# Editing a minibinder against an NLP/P60-family protein

The target is an NLP/P60-family protein, or possibly one domain of it, from an unclassified member of the Parcubacteria group.

Target sequence: MRHELIEKVISAARSCIGHARYRRSALLYHAPQIVNCWTLTKWVYGQAGIVLPDYPVEQRQFCVDVTFDERVVGDLIFRTSVRNTVDPVRGDSVGHVGIITGRDMVIHATNRERRNGVFEESLGNYLKDYQHRGVGRFVVR

Starting binder, 67 residues: SEEEEFKRLVKIFKKQFKELVKAGVSEDEIYYYFHEWLKQLLKQGSPVLERLTEYVDDYMKEYFKSQ

Computed backbone of the complex, before any changes:
Amino acid sequence: MRHELIEKVISAARSCIGHARYRRSALLYHAPQIVNCWTLTKWVYGQAGIVLPDYPVEQRQFCVDVTFDERVVGDLIFRTSVRNTVDPVRGDSVGHVGIITGRDMVIHATNRERRNGVFEESLGNYLKDYQHRGVGRFVVR
Amino acid sequence: SEEEEFKRLVKIFKKQFKELVKAGVSEDEIYYYFHEWLKQLLKQGSPVLERLTEYVDDYMKEYFKSQ
């Protein structure tokens, strides 16, 4: 059931707060103790039995696009960062991914703003210095 | 030995890193390249992977911080 899936995702994401360190070169097997933004999302969804691809651009392409207004808990939210990867299909670029945990809340791994690890913060703070790059929803086929 | 394997892989990493930088490959593409390399080493069962991953991350972070 989708509700049960979302509960597992949010529980796994929250379990990382205060317990994880950020490493840009982290591999999935370092998670949850050491993560980067997309190894966090990959590990979290893995706890719910879902295998996300590597890298933010690939995770966005894997998901169904959802408008910002239609966002719900469990959706992935993409943005730019200081450094970004070109999406050749869409012609834009993506640098970061997080997990929506409330209407205006996100959990993500970061080493920015004097932080290192996994944090839950407002969606406004998550986006304020960056460009929004879409909301992605995992859909069972 | 594991120490010899670690030193061997560090030499390979540094040589390849310098070649990519010299060729003008972007920071993001260099990180992608070595992430894929580390994934290959994981599949091969490298006994020094944790130590190597930390070294690679530190090396690249210091290099790009100074640019």

The site consists mostly of loops. Target R23, R24 and R83 supply positive charge, D54 and E58 negative charge, and L27, Y29, H30, W38 and Y55 surfaces to rest against. The binder meets them with its second and third helices. All binding effects described here come from computed structures, and neither the structures nor the effects are measured.

## L to V at position 38, E to W at position 50

Q: What happens when the binder's helix 2 takes L to V at position 38 and its helix 3 takes E to W at position 50?

A: Predicted binding is greatly reduced, and no reliable complex emerges. In the starting design, binder L38 rests on target L27, while binder E50 forms a salt bridge with target R23 and hydrogen bonds with Y29 and H30. Valine may fall short, or tryptophan may crowd a polar spot. The starting sequence remains the working design.

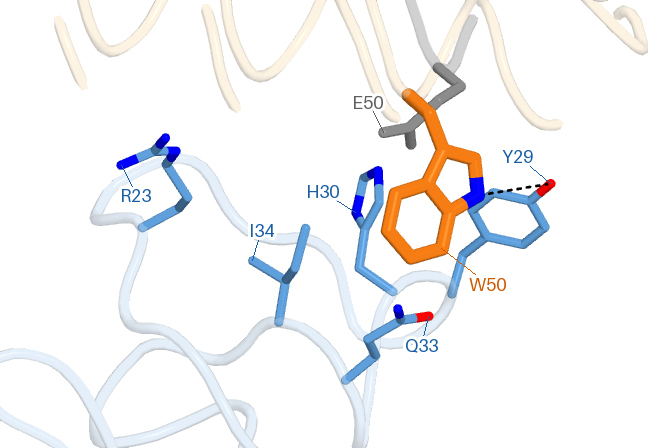
E to W at position 50 near target R23, Y29 and H30, with the old side chain gray, the new one orange and target residues blue. In every panel, a dashed line is a polar contact in that particular model; the text goes by what most predictions agree on, which may be fewer bonds.

## D to N at position 28, Y to M at position 31

Q: How does helix 2 respond to D to N at position 28 with Y to M at position 31?

A: Predicted binding is essentially unchanged, and neither edit is kept. Binder N28 trades a salt bridge with target R24 for hydrogen bonds to R24, T85 and the N84 backbone, plus contact with R83. Methionine touches target R24, as tyrosine does, and also S25. Some helix 3 hydrogen bonds disappear, so gains and losses may cancel.

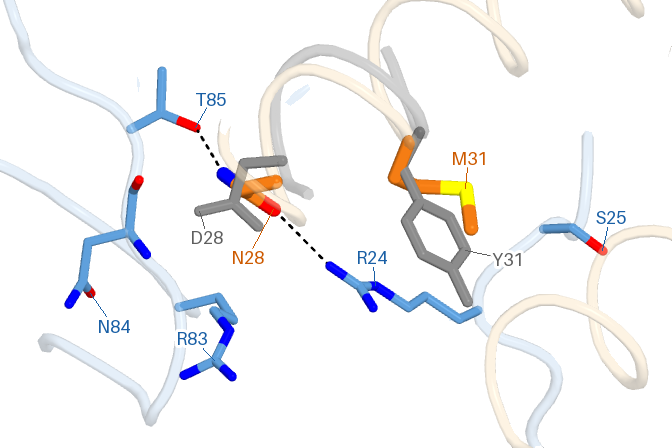
D to N at position 28 and Y to M at position 31, with target R24, S25, R83, N84 and T85.

## Y to F at position 31

Q: What does Y to F at position 31 do, removing just a hydroxyl?

A: It reduces predicted binding, so tyrosine stays. Both rings lie against target R24, and the contacts do not explain the difference.

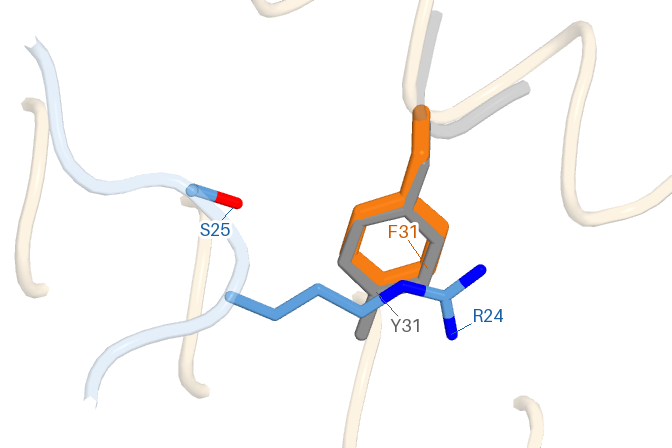
Y to F at position 31 beside target R24 and S25.

## D to Y at position 57, M to L at position 60

Q: What follows from D to Y at position 57 and M to L at position 60, both in helix 3?

A: Predicted binding is sharply reduced, and the pair is dropped. Binder D57 touches target R23 and hydrogen-bonds to the side chain and backbone of S25, which binder M60 only grazes. The variant cannot be placed with confidence. Replacing a compact hydrogen-bond acceptor with a bulky ring is the likelier cause, though neither edit is tested alone.

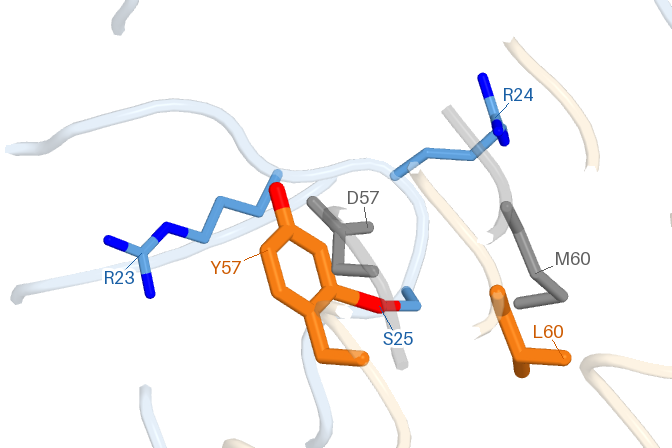
D to Y at position 57 and M to L at position 60, near target R23, R24 and S25.

## Y to E at position 31

Q: How does the binder fare with an acidic side chain, Y to E at position 31?

A: Predicted binding is greatly reduced, leaving no dependable complex, and the edit is discarded. Glutamate could in principle pair with target R24, but charge apparently cannot replace the broad surface that tyrosine lays against that arginine.

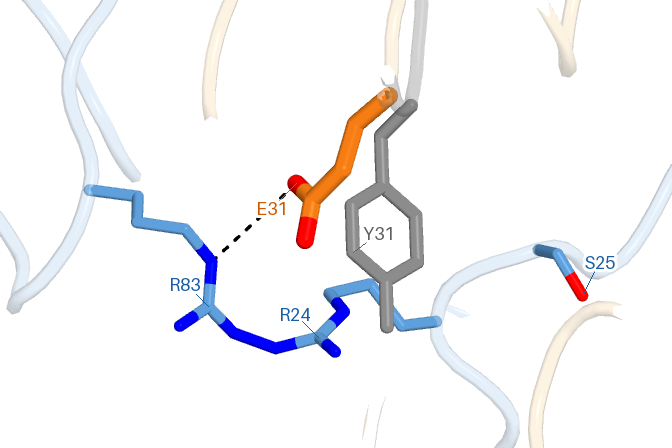
Y to E at position 31, with target R24, S25 and R83.

## D to Q at position 28, E to F at position 36

Q: What if helix 2 takes D to Q at position 28 and E to F at position 36?

A: Predicted binding is much reduced, and the working design stands. Phenylalanine removes a negative charge close to target D54 but cannot keep glutamate's hydrogen bond to target Y55. Glutamine gives up the salt bridge to target R24. Either could be responsible, and there is no trustworthy structure to inspect.

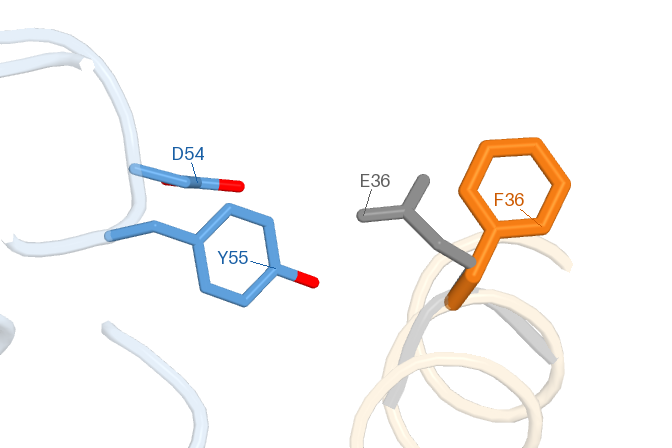
E to F at position 36 near target D54 and Y55, with the variant laid onto the earlier design's pose.

## E to D at position 50

Q: What comes of E to D at position 50, the same charge on a shorter side chain?

A: Predicted binding is greatly improved, and this variant becomes the working design. Binder D50 loses the salt bridge to target R23, but still hydrogen-bonds to target Y29 and H30 and now nestles against Y29. Binder E54 picks up contact with target R23. The shorter acid probably fits better beside the two rings, a reminder that a salt bridge need not be a position's best use.

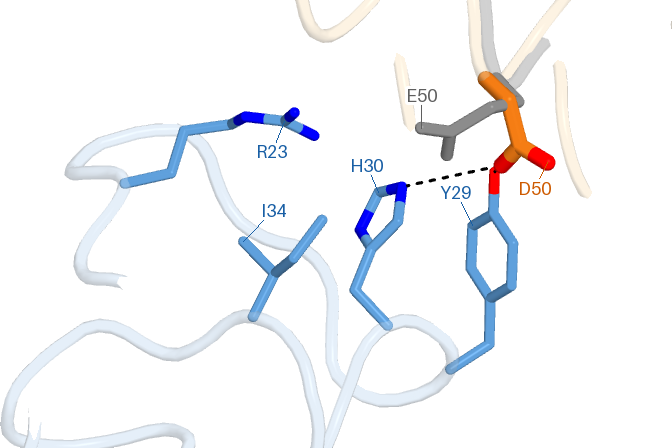
E to D at position 50 among target R23, Y29 and H30.

## Y to R at position 32, L to I at position 52

Q: With binder D50 in place, what do Y to R at position 32 and L to I at position 52 do?

A: Together they improve predicted binding, and both join the working design. On helix 2, binder R32 keeps tyrosine's contact with target Y55 and adds a salt bridge to target E58. Arginine's long stem and charged tip suit this double role. Position 52, on helix 3, has no lasting target contact before or after, so arginine is the plausible but unproven contributor. Elsewhere, binder L42 reaches target L27, while binder D50 lets go of target Y29.

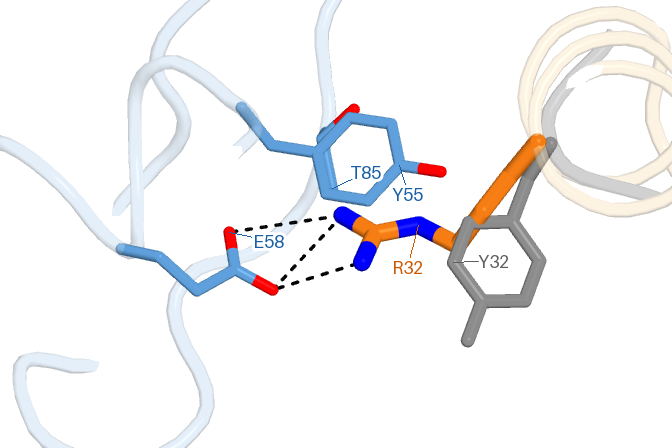
Y to R at position 32, with target Y55, E58 and T85.

## K to N at position 61

Q: Farther along helix 3, what is the effect of K to N at position 61?

A: Predicted binding is about the same, so lysine stays. It has no steady partner, and asparagine merely brushes target R24. A hydrogen bond that the working design makes from binder D28 to the target N84 backbone is lost without evident cost.

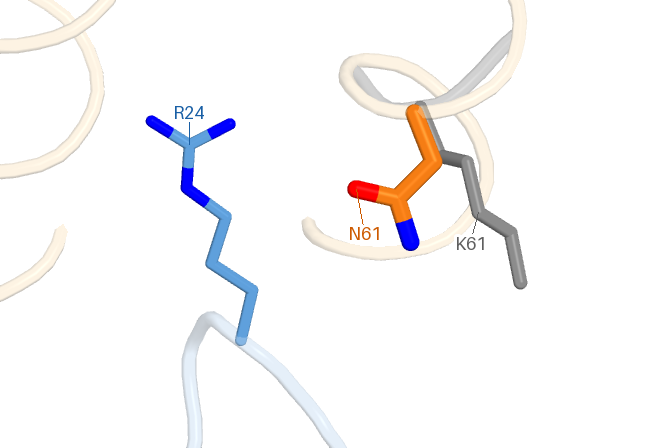
K to N at position 61 near target R24.

## K to A at position 65

Q: And K to A at position 65, near the binder's end?

A: This leaves predicted binding effectively unchanged and is not kept. Neither side chain engages the target, which probably explains the indifference.

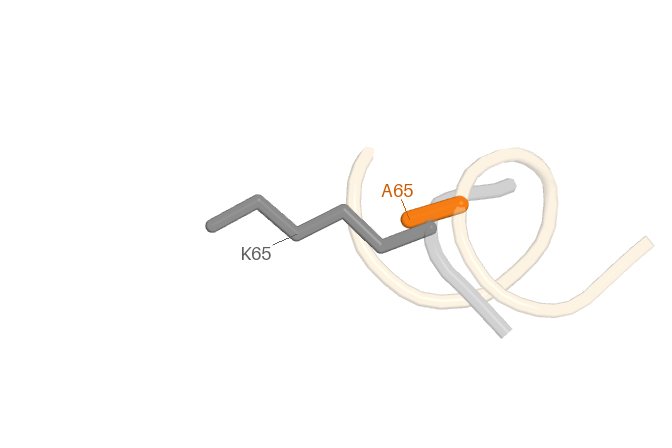
K to A at position 65, with no target residue close enough to draw.

## W to M at position 37, T to I at position 53

Q: How do W to M at position 37, in helix 2, and T to I at position 53, in helix 3, perform together?

A: Predicted binding is reduced, and both are set aside. Binder T53 rests on target H30, whereas isoleucine leans on target L27 and Y29. Binder L49 loses target L27 and binder E54 loses target R23, although binder D50 regains a hydrogen bond to target Y29. Isoleucine may disturb its neighbors. Position 37 makes no steady target contact either way, but losing tryptophan could affect the binder's own fold.

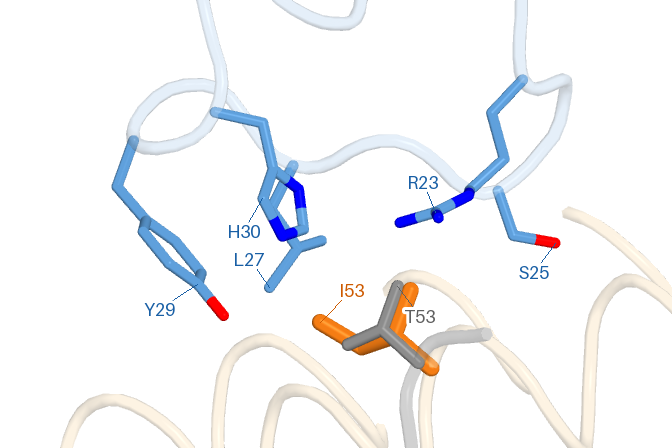
T to I at position 53, with target L27, Y29 and H30.

## D to E at position 28, E to K at position 36

Q: What results from D to E at position 28 with E to K at position 36?

A: Predicted binding is strongly reduced, with no convincing complex, and neither edit is retained. Lysine should complement target D54 better than glutamate does, but may forfeit the hydrogen bond to target Y55. Binder D28 in the working design meets target R24, R83 and the N84 backbone, an arrangement that a longer acid may not fit. The two effects cannot be separated.

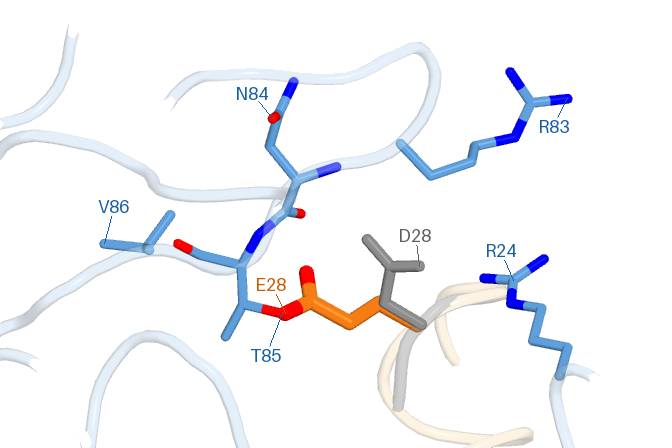
D to E at position 28 near target R24, R83 and N84, overlaid on the earlier design's pose.

## Y to W at position 31

Q: What about a larger ring, Y to W at position 31?

A: Predicted binding is roughly unchanged, and tyrosine remains. Tryptophan keeps the contact with target R24 and extends to target S25, which binder T53 now also meets. Extra contacts do not necessarily bring a predicted gain.

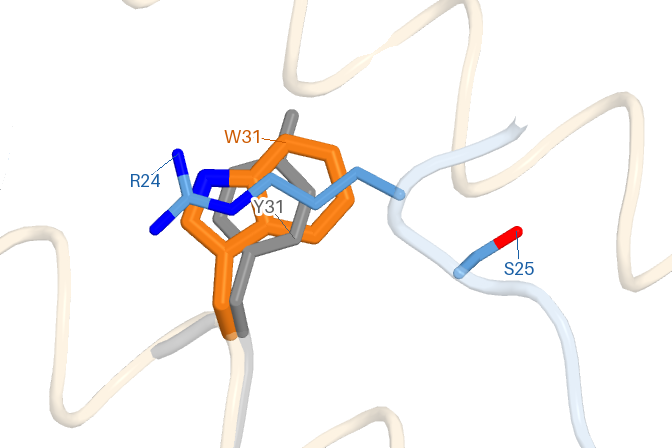
Y to W at position 31 beside target R24 and S25.

## K to E at position 7

Q: What does a charge reversal in helix 1, K to E at position 7, produce?

A: Predicted binding is practically unchanged, and the edit is left out. Neither residue has a steady target contact, so the charge is presumably too distant to matter.

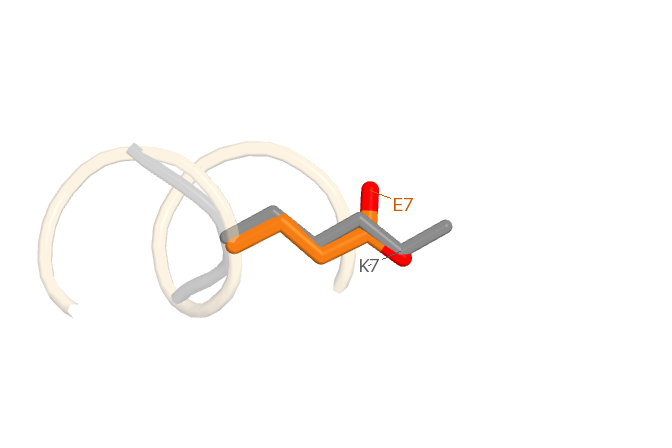
K to E at position 7, with no target residue within drawing range.

## Y to W at position 31, E to A at position 62

Q: What happens when Y to W at position 31 is paired with E to A at position 62?

A: Predicted binding is about unchanged, and the working design stays. Tryptophan again spans target R24 and S25, while position 62 in helix 3 stays clear of the interface. Binder D28 shifts a hydrogen bond from the target N84 backbone to T85, apparently an even trade.

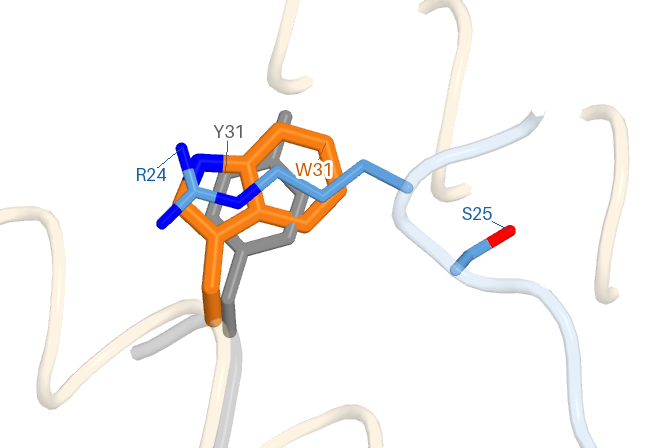
Y to W at position 31 in the paired variant, with target R24 and S25.

## D to E at position 58

Q: How does the binder's helix 3 take D to E at position 58?

A: Predicted binding is nearly unchanged, so aspartate stays. Neither acid holds on to the target, and binder L42 slips off target L27 with no clear penalty.

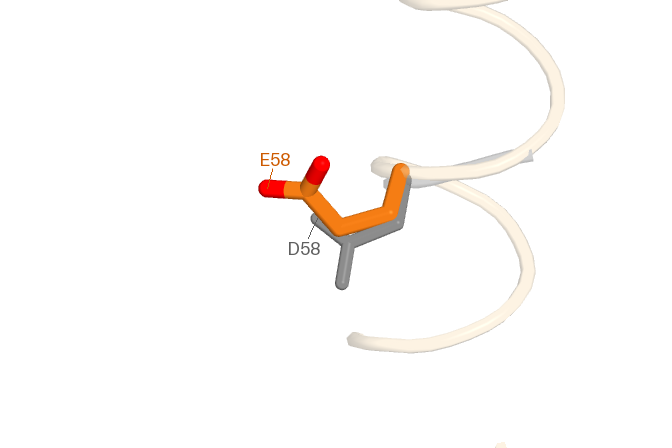
D to E at binder position 58, with no target residue near enough to show.

## D to Q at position 28

Q: What does D to Q at position 28 do on its own?

A: Predicted binding is greatly reduced, and aspartate is kept. Its contacts with target R24, R83 and the N84 backbone give way to no reliable complex at all. Neutral asparagine is tolerated in its paired variant, while every variant with glutamine or glutamate here fares badly, suggesting that length matters more than charge. The earlier paired losses therefore cannot be pinned on position 36.

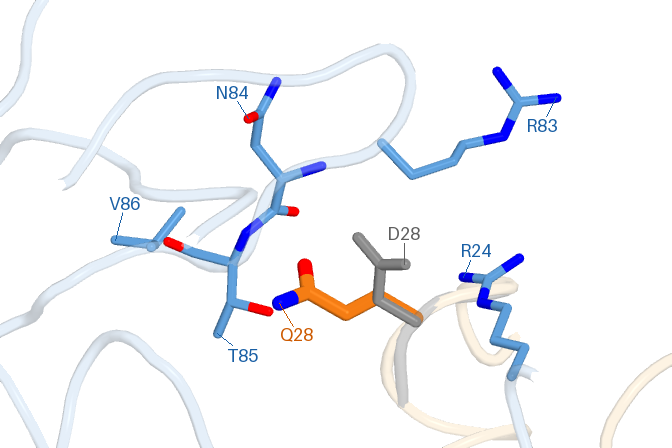
D to Q at position 28 near target R24, R83 and N84, superimposed on the earlier design's pose.

## The resulting design

The best design overall carries E to D at position 50, Y to R at position 32 and L to I at position 52. Its predicted binding is greatly improved over the start, and its interface is modelled with confidence.

Final sequence: SEEEEFKRLVKIFKKQFKELVKAGVSEDEIYRYFHEWLKQLLKQGSPVLDRITEYVDDYMKEYFKSQ

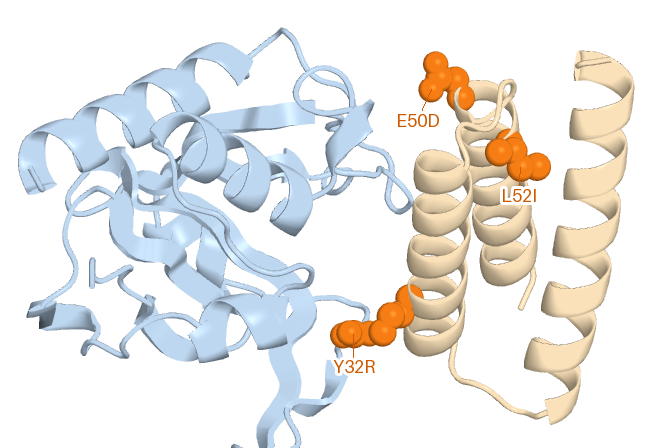
The whole final complex, with the target pale blue, the binder pale orange and side chains that differ from the start as orange spheres.

## What this target wants from a binder

The predictions favor short acids at binder position 50, beside target H30, and position 28, beside target R24 and R83. The same probably holds at position 57, against target S25. Arginine appears to suit position 32, spanning target Y55 and E58.

Position 31 favors a large side chain over target R24: tyrosine, tryptophan or, in a paired variant, methionine. Size is not the whole explanation, since phenylalanine reduces predicted binding.

In the modelled interface, binder H35 sits among target A26, L27, W38 and Y55, and binder L38, L42 and L49 cover the patch formed by target L27 and Y29. Salt bridges join binder E27 to target R24 and R83, and binder K39 to target D54. None of these binder positions is tested alone.

The predictions argue against lengthening position 28 or placing glutamate at 31 and, less certainly, against bulky rings at 50 or 57 and isoleucine at 53. The edits tried at outlying binder positions 7, 58, 61, 62 and 65 offer no predicted gain.